# Mutating an antibody Fv against a bacterial DUF433 domain-containing protein

Target: MENINLKTLIERITLNADVCHGKPTIRNMRYPVDMILDLLASGMSFDEIKEDYPSIEDADILACLAFASRLTQVKTIQRLVV

Starting Fv: VH: EVQLVESGGGLIQPGGSLRLSCAASGLTKPIGAMSWVRQAPGKGLEWVSVIYKQGNTNYADSVKGRFTISRDNSKNTLYLQMNSLRAEDTAVYYCARRRSLFRSWGQGTLVTVSS VL: DIQMTQSPSSLSASVGDRVTITCQASQDIYDQLNWYQQKPGKAPKLLIYDADRLHTGVPSRFSGSGSGTDFTFTISSLQPEDIATYYCQQAFGLPPTFGQGTRLEIK

Predicted structure:
């Protein structure tokens, strides 16, 4: 597996109010990030996902994981202080 | 080209058990996810179960607790163990490659559950 | 479960006609819709995936379109060998679910 630039990966994730009701999606395609993460959680490998969803690339799946990782770094202290 | 051949169908009484097999051939790579899909006579298609390369599984609610999907990678064979069979399980059972995009299908094997 | 509803349930058309079948999902499935052809006594055969992508070896007279909840399958010029039942199938959620089918006959 080649080293992949995390900044370039995250740029694959799009937030467009006109696509999937503003959910995060892959490259303005109608593939929401949460769908891809759910496929991984069900135990599908990258190859199994790409076989079922041929428009998806390895970098897209990695982008979903990078996005989720960035979300776990959001500080919830601001919301807890309420 | 991958070929899938089902076997093991037949006539069984309600409450009985039956084991279906699906032999895969023509493979250039190890098989990924494999599913069973069924079709009651004159009716539409209903997904039954999937087994992934890593061995984890999912089932339709209508068969949970009664059916068990399994695989033997050394023989390139998929199985469906069907227990506590009911009349509504009567169908042609197809094995199909993958979970969500069914690119290859077998010819089907008929299971009839009748008194 | 995501319900898939096809229209019409059956259809009769002449050779050369343009045929249109629709499929509606009970929730947004994005572009995650496949179309299958099933001839009598045979297993289903994949025609179209991701709503509008033609599977390898499928004649170009077959096409698909749509996104979200409303999808369309079209045969641009009906041929005698196209007699079959056609199914849509959503690929977004588990379980994958199929429409009830559309039986196509030649007049």
């Amino acid at each position: 597996m080649e080293n992949i630039n995390l900044k370039t990966l995250i740029e694959r994730i799009t937030l467009n109010a006109d696509v999937c009701h503003g959910k995060p999606t892959i490259r303005n395609m109608r593939y929401p990030v949460d769908m891809i993460l759910d496929l991984l959680a069900s135990g599908m490998s990258f190859d199994e996902i790409k076989e079922d969803y041929p428009s998806i690339e390895d970098a897209d799946i990695l982008a979903c994981l990078a996005f989720a990782s960035r979300l776990t770094q959001v500080k919830t202290i601001q919301r807890l202080v309420v | 080209e991958v070929q899938l051949v089902e076997s093991g169908g037949g006539l069984i009484q309600p409450g009985g058990s039956l084991r279906l097999s699906c032999a895969a051939s023509g493979l250039t790579k190890p098989i990924g996810a494999m599913s069973w899909v069924r079709q009651a006579p004159g009716k539409g298609l209903e997904w039954v179960s999937v087994i992934y390369k890593q061995g984890n599984t999912n089932y339709a609610d209508s068969v949970k607790g009664r059916f068990t999907i399994s695989r033997d990678n050394s023989k390139n064979t998929l199985y469906l163990q069907m227990n506590s069979l009911r009349a509504e399980d009567t169908a042609v059972y197809y094995c199909a490659r993958r979970r969500s995009l069914f690119r290859s299908w077998g010819q089907g094997t008929l299971v009839t559950v009748s008194s | 479960d995501i319900q898939m509803t096809q229209s019409p349930s059956s259809l009769s058309a002449s050779v050369g006609d343009r045929v249109t079948i629709t499929c509606q999902a009970s929730q947004d499935i994005y572009d995650q819709l496949n179309w299958y052809q099933q001839k009598p006594g045979k297993a289903p055969k994949l025609l179209i995936y991701d709503a509008d992508r033609l599977h390898t070896g499928v004649p170009s007279r077959f096409s698909g379109s749509g996104s979200g909840t409303d999808f369309t399958f079209t045969i641009s010029s009906l041929q005698p060998e196209d007699i079959a039942t056609y199914y849509c199938q959503q690929a977004f959620g588990l379980p994958p679910t199929f429409g009830q089918g559309t039986r196509l006959e030649i007049k």

The site combined helical residues of the target, including Met35, Ser42 and the acidic Asp47, Glu48, Glu51 and Asp52, with loops carrying Cys20, Lys23, Arg30, Tyr31, Met44, Tyr53 and Pro54. Numbering is sequential along each chain, with no antibody scheme. Every structure and binding outcome here was predicted, and none was measured.

## 1. Light D31N and D50E

Light Asp31 lay against target Arg30, and light Asp50 hydrogen-bonded to target Tyr31. Mutating both was predicted to leave binding about the same. Asn31 kept its contact, and the longer Glu50 also reached target Ser55, with no evident gain. The starting design remained the current lead.

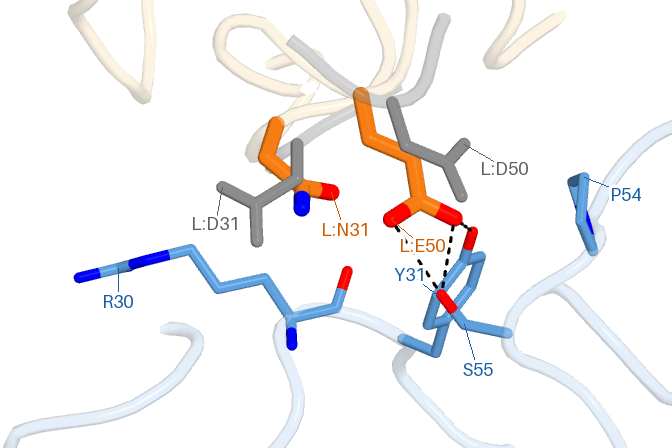
Light D50E and D31N beside target Arg30, Tyr31 and Ser55, with old side chains gray, new ones orange and target residues blue. The close-ups each come from a single predicted structure, whose polar contacts are dashed; the text goes by what most predictions agree on, which may be fewer bonds.

## 2. Light Y30S and Q32I

Light Tyr30 rested on target Cys20, Arg30 and Pro32, and light Gln32 on target Tyr31, Met35 and Tyr53. Expected affinity hardly moved, so neither mutation was kept. Ile32 held the same neighbors, while Ser30 bonded to the target's Arg30 backbone, perhaps offsetting the lost ring.

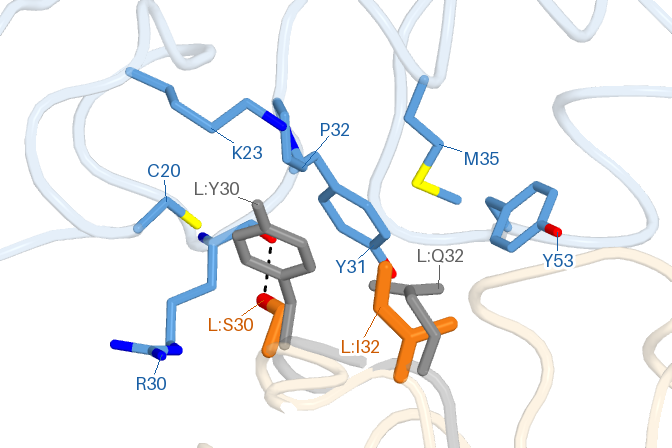
Light Q32I and Y30S near target Arg30, Tyr31, Met35 and Tyr53.

## 3. Heavy R98A and light F92Y

Heavy Arg98 formed a salt bridge with target Glu51 and touched target Asp52; light Phe92 contacted target Pro32 and Met35. The pair was predicted to strengthen binding and became the current lead. Tyr92 retained Met35. Ala98 still touched Glu51, while heavy Arg97 took over the salt bridge and heavy Arg103 bonded to Glu51's backbone. The smaller residue may have made room for them.

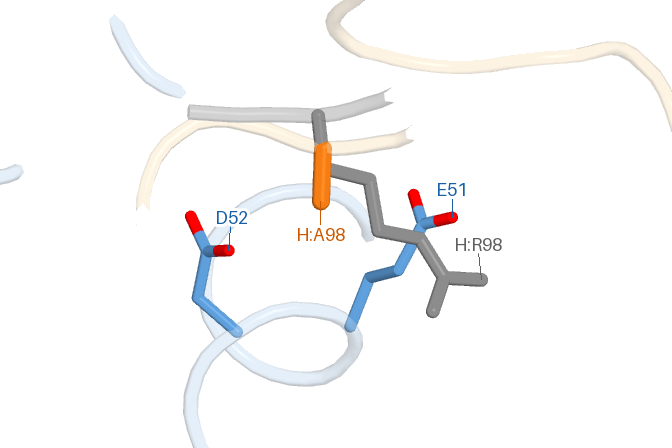
Heavy R98A beside target Glu51 and Asp52.

## 4. Heavy G32L and N58Y

Heavy Gly32 only grazed target Glu48 and Glu51, and heavy Asn58 had no stable partner. These mutations were expected to enhance affinity, and both were carried forward. Leu32 settled against target Asp47, Glu48 and Glu51, and Tyr58 lay on target Ser42, bonding to its backbone. Both probably covered unused surface: even acidic side chains offer carbon stems for packing.

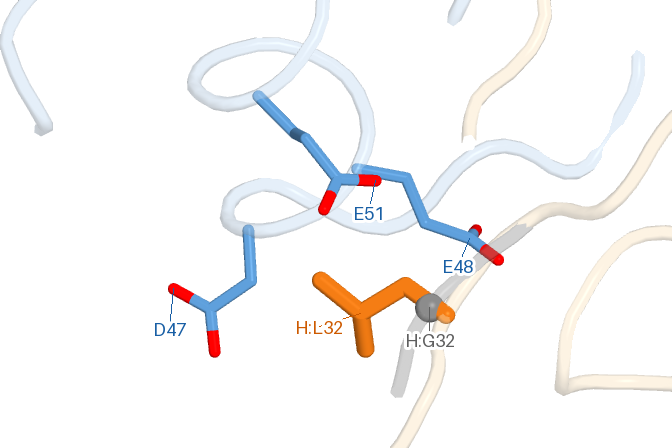
Heavy G32L with target Asp47, Glu48 and Glu51.

## 5. Heavy N56R and F102R

Heavy Asn56 hydrogen-bonded to the backbone of target Ser42, while heavy Phe102 made no lasting contact. Predicted binding weakened sharply, and the pair was dropped. Neither arginine did more than brush the target, and the binder shifted, losing contacts with target Glu48 and Glu51. The contacts did not reveal what drove that shift.

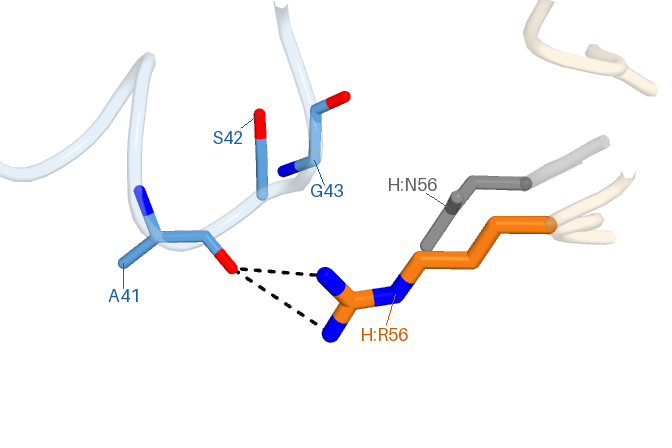
Heavy N56R near target Ala41, Ser42 and Gly43.

## 6. Heavy K53H, R97H and R103H

Heavy Lys53 bonded through its backbone to target Glu48, and heavy Arg97 and Arg103 engaged target Glu51. The three histidines were expected to reduce affinity and were not kept. His53 preserved the backbone bond, but His97 made a hydrogen bond in place of the salt bridge, and His103 scarcely reached Glu51. Shorter and mostly neutral, histidine likely suited this acid less well.

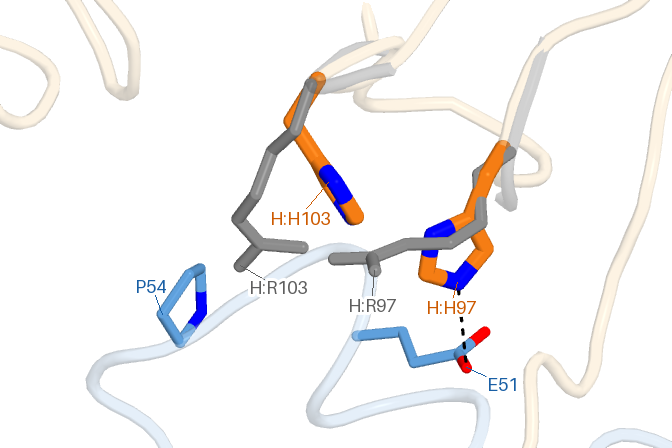
Heavy R97H and R103H around target Glu51.

## 7. Heavy A33Y and A98R, light D31W

Heavy Ala33 bonded through its backbone to target Glu48, heavy Ala98 touched target Glu51, and light Asp31 by now formed a salt bridge with target Arg30. The set was predicted to weaken binding greatly, leaving the current lead in place. Tyr33 reached target Met44 and Asp52, and Arg98 paired with Glu51. However, position 33's backbone bond, the Arg30 bridge of position 31 and heavy Leu32's packing all disappeared, suggesting crowding.

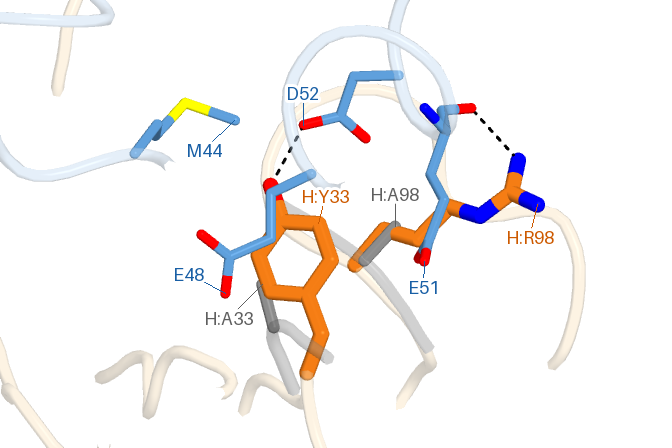
Heavy A33Y and A98R among target Met44, Glu48, Glu51 and Asp52.

## 8. Heavy K53S and F102R, light P96L

Of these positions, only heavy Lys53 steadily touched the target, through its backbone bond to Glu48. Expected affinity rose, making this the current lead. Ser53 added a side-chain bond to Glu48, while light Leu96 found no partner. Arg102 bonded to the backbone of target Asp52 and lay against it and target Pro54. F102R had fared differently in step 5, so its effect apparently depended on the accompanying mutations.

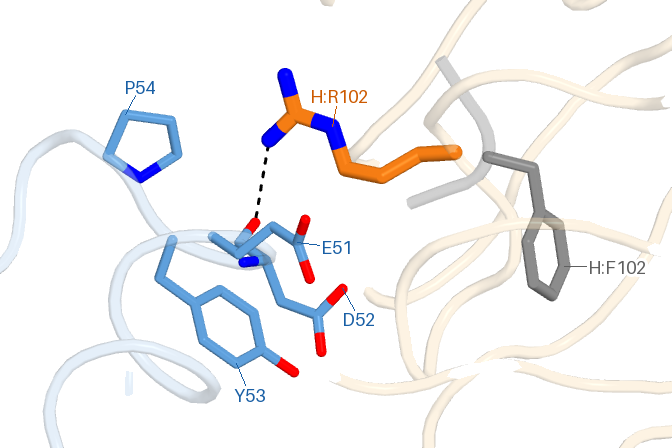
Heavy F102R next to target Asp52 and Pro54.

## 9. Heavy S100A and R102F

Heavy Ser100 held target Asp52 through both backbone and hydroxyl, and heavy Arg102 contacted target Asp52 and Pro54. The mutations were predicted to weaken binding and were discarded. Ala100 kept the backbone bond but had no hydroxyl, and Phe102 disengaged. Removing side-chain donors around Asp52 was the likely cost, despite a new salt bridge from heavy Arg99.

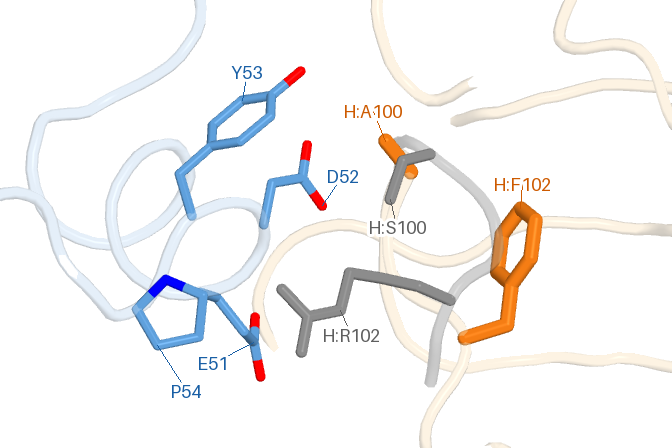
Heavy S100A and R102F near target Asp52 and Pro54.

## 10. Heavy A33N and R102F, light D31G

Heavy Ala33 bonded to target Glu48, heavy Arg102 to target Asp52, and light Asp31 paired with target Arg30. Replacing them was expected to reduce affinity, so the current lead stood. Asn33 lost the backbone bond, Phe102 again made no stable contact, and Gly31 could not form a salt bridge. Any of these losses could have mattered.

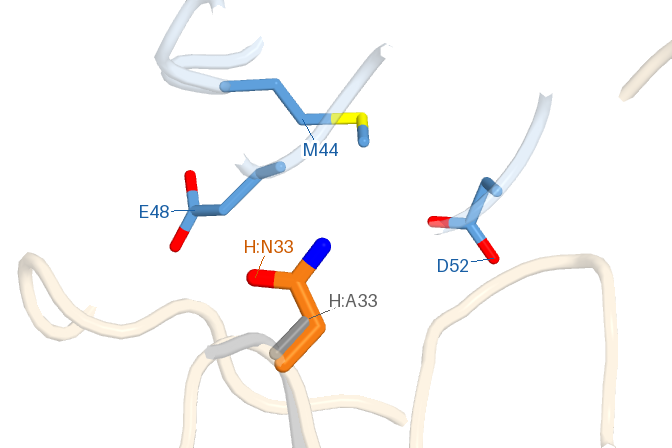
Heavy A33N beside target Met44, Glu48 and Asp52.

## 11. Heavy S100E and light D50F

Heavy Ser100 hydrogen-bonded to target Asp52, and light Asp50 to target Tyr31. Predicted binding was much weaker, and neither mutation stayed. Glu100 put a negative charge beside Asp52, probably repelling it. Phe50 leaned on target Tyr53 but could not replace the hydrogen bond.

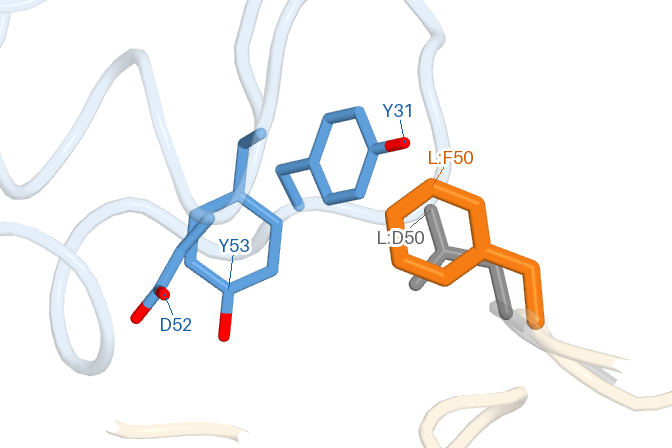
Light D50F near target Tyr31 and Tyr53.

## 12. Heavy P30G, N56R and S100T

Heavy Pro30 had no stable contact, heavy Asn56 now only skimmed target Ser42 and Gly43, and heavy Ser100 bonded to target Asp52. The trio was expected to enhance affinity and became the current lead. Thr100 kept serine's bonds and added packing against Asp52. Gly30 stayed off the target but may have loosened its loop, as heavy Lys29 gained a salt bridge with target Asp47. Arg56 remained peripheral, as in step 5.

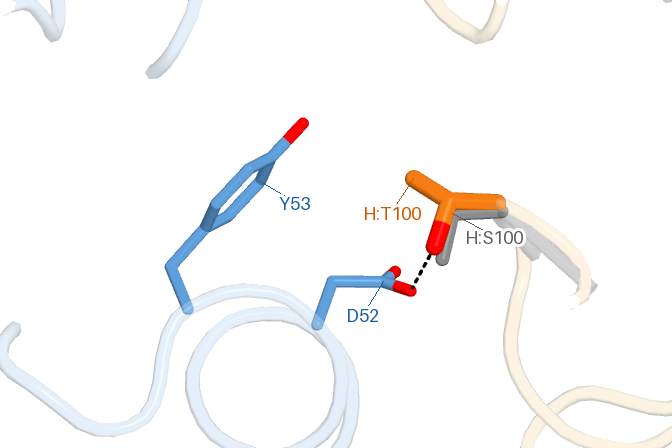
Heavy S100T with target Asp52 and Tyr53.

## 13. Heavy L32F and light Y92A

Heavy Leu32 covered target Asp47, Glu48 and Glu51, and light Tyr92 rested on target Met35. This combination was predicted to weaken binding and was set aside. Phe32 kept the same neighbors, but heavy Lys29 lost its salt bridge, and Ala92 fell short of Met35. Either loss might explain the decline.

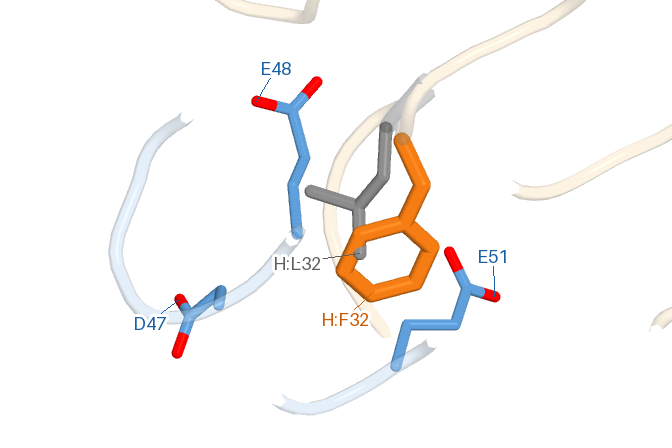
Heavy L32F against target Asp47, Glu48 and Glu51.

## 14. Heavy L32D and Y52T, light Y30R

Heavy Leu32 sat on the target's acidic patch, heavy Tyr52 on target Ser42, Gly43 and Met44, and light Tyr30 on target Cys20, Lys23 and Pro32. Expected affinity fell steeply, and the current lead was retained. The complex could not be modelled reliably, so no new contacts could be read. Plausibly, losing two rings and placing like charges near both the acids and Lys23 was too much.

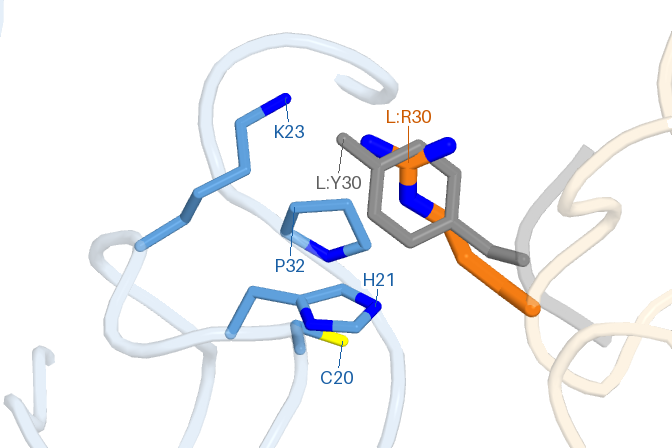
Light Y30R near target Cys20, Lys23 and Pro32.

## 15. Heavy K29R and L32D, light D50L

Heavy Lys29 paired with target Asp47, heavy Leu32 lay on the acidic patch, and light Asp50 bonded to target Tyr31. The mutations were predicted to weaken binding severely and were dropped. Arg29 lost the salt bridge, Leu50 lost the hydrogen bond, and heavy Asp32 hardly touched target Glu51. Repulsion at position 32 would fit both this step and step 14.

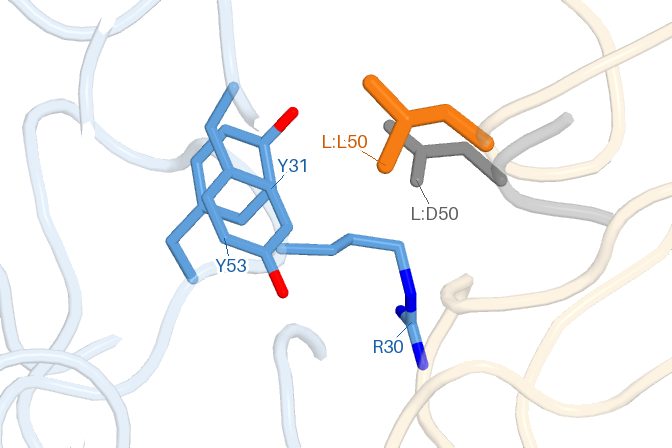
Light D50L near target Arg30, Tyr31 and Tyr53.

## 16. Heavy Q54T and light D52Q

Heavy Gln54 brushed target Gly43 and Ser45, while light Asp52 formed a salt bridge with target Arg30. The pair was expected to reduce affinity substantially and was not adopted. Thr54 gained a bond to target Glu48, but neutral Gln52 merely touched Arg30, and heavy Tyr58 and light Tyr30 lost packing. Those losses probably outweighed the new bond.

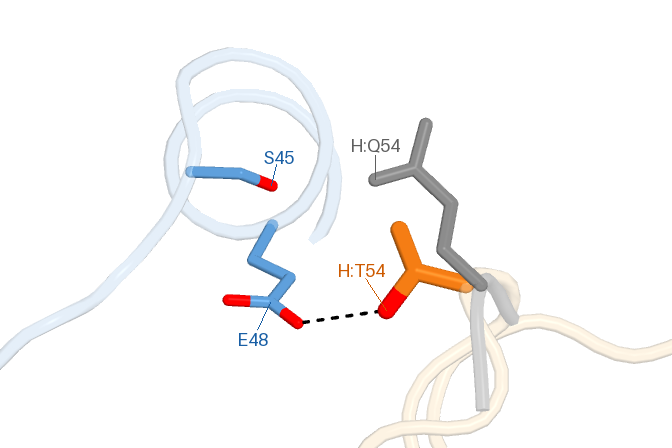
Heavy Q54T near target Ser45 and Glu48, with the old binder laid onto the new pose.

## The resulting design

The best design came from step 12 and also carried the mutations of steps 3, 4 and 8. It was predicted to bind far more strongly than the start, with a confidently modelled interface.

Final Fv: VH: EVQLVESGGGLIQPGGSLRLSCAASGLTKGILAMSWVRQAPGKGLEWVSVIYSQGRTYYADSVKGRFTISRDNSKNTLYLQMNSLRAEDTAVYYCARARTLRRSWGQGTLVTVSS VL: DIQMTQSPSSLSASVGDRVTITCQASQDIYDQLNWYQQKPGKAPKLLIYDADRLHTGVPSRFSGSGSGTDFTFTISSLQPEDIATYYCQQAYGLPLTFGQGTRLEIK

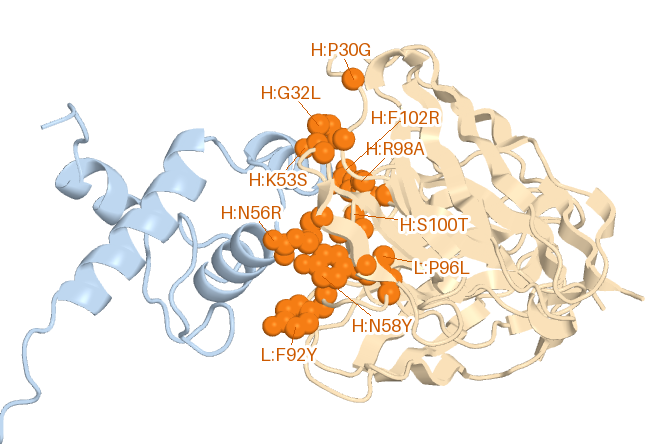
The whole final complex, with the target pale blue, the binder pale orange and side chains that differ from the start as orange spheres.

## What this target wants

Mutations always came in groups, so preferences at single positions are inferences.

Along the target's acidic helix, the predictions favored positive charges and hydrogen-bond donors on the heavy chain: Lys29 for Asp47, Ser53 for Glu48, Arg97 and Arg103 for Glu51, and Thr100 and Arg102 for Asp52. They also favored packing from heavy Leu32, small alanines at heavy 33 and 98, and heavy Tyr52 and Tyr58 over target Ser42 to Met44.

For the light chain, they favored Asp31 and Asp52 facing target Arg30, a hydrogen-bonding side chain at 50 for target Tyr31, and an aromatic at 92 for target Met35.

Designs were predicted to bind more weakly when they included acids at heavy 32 or 100, larger residues at heavy 33, histidines replacing the arginines around target Glu51, or hydrophobic residues at light 50, so those are the changes to avoid.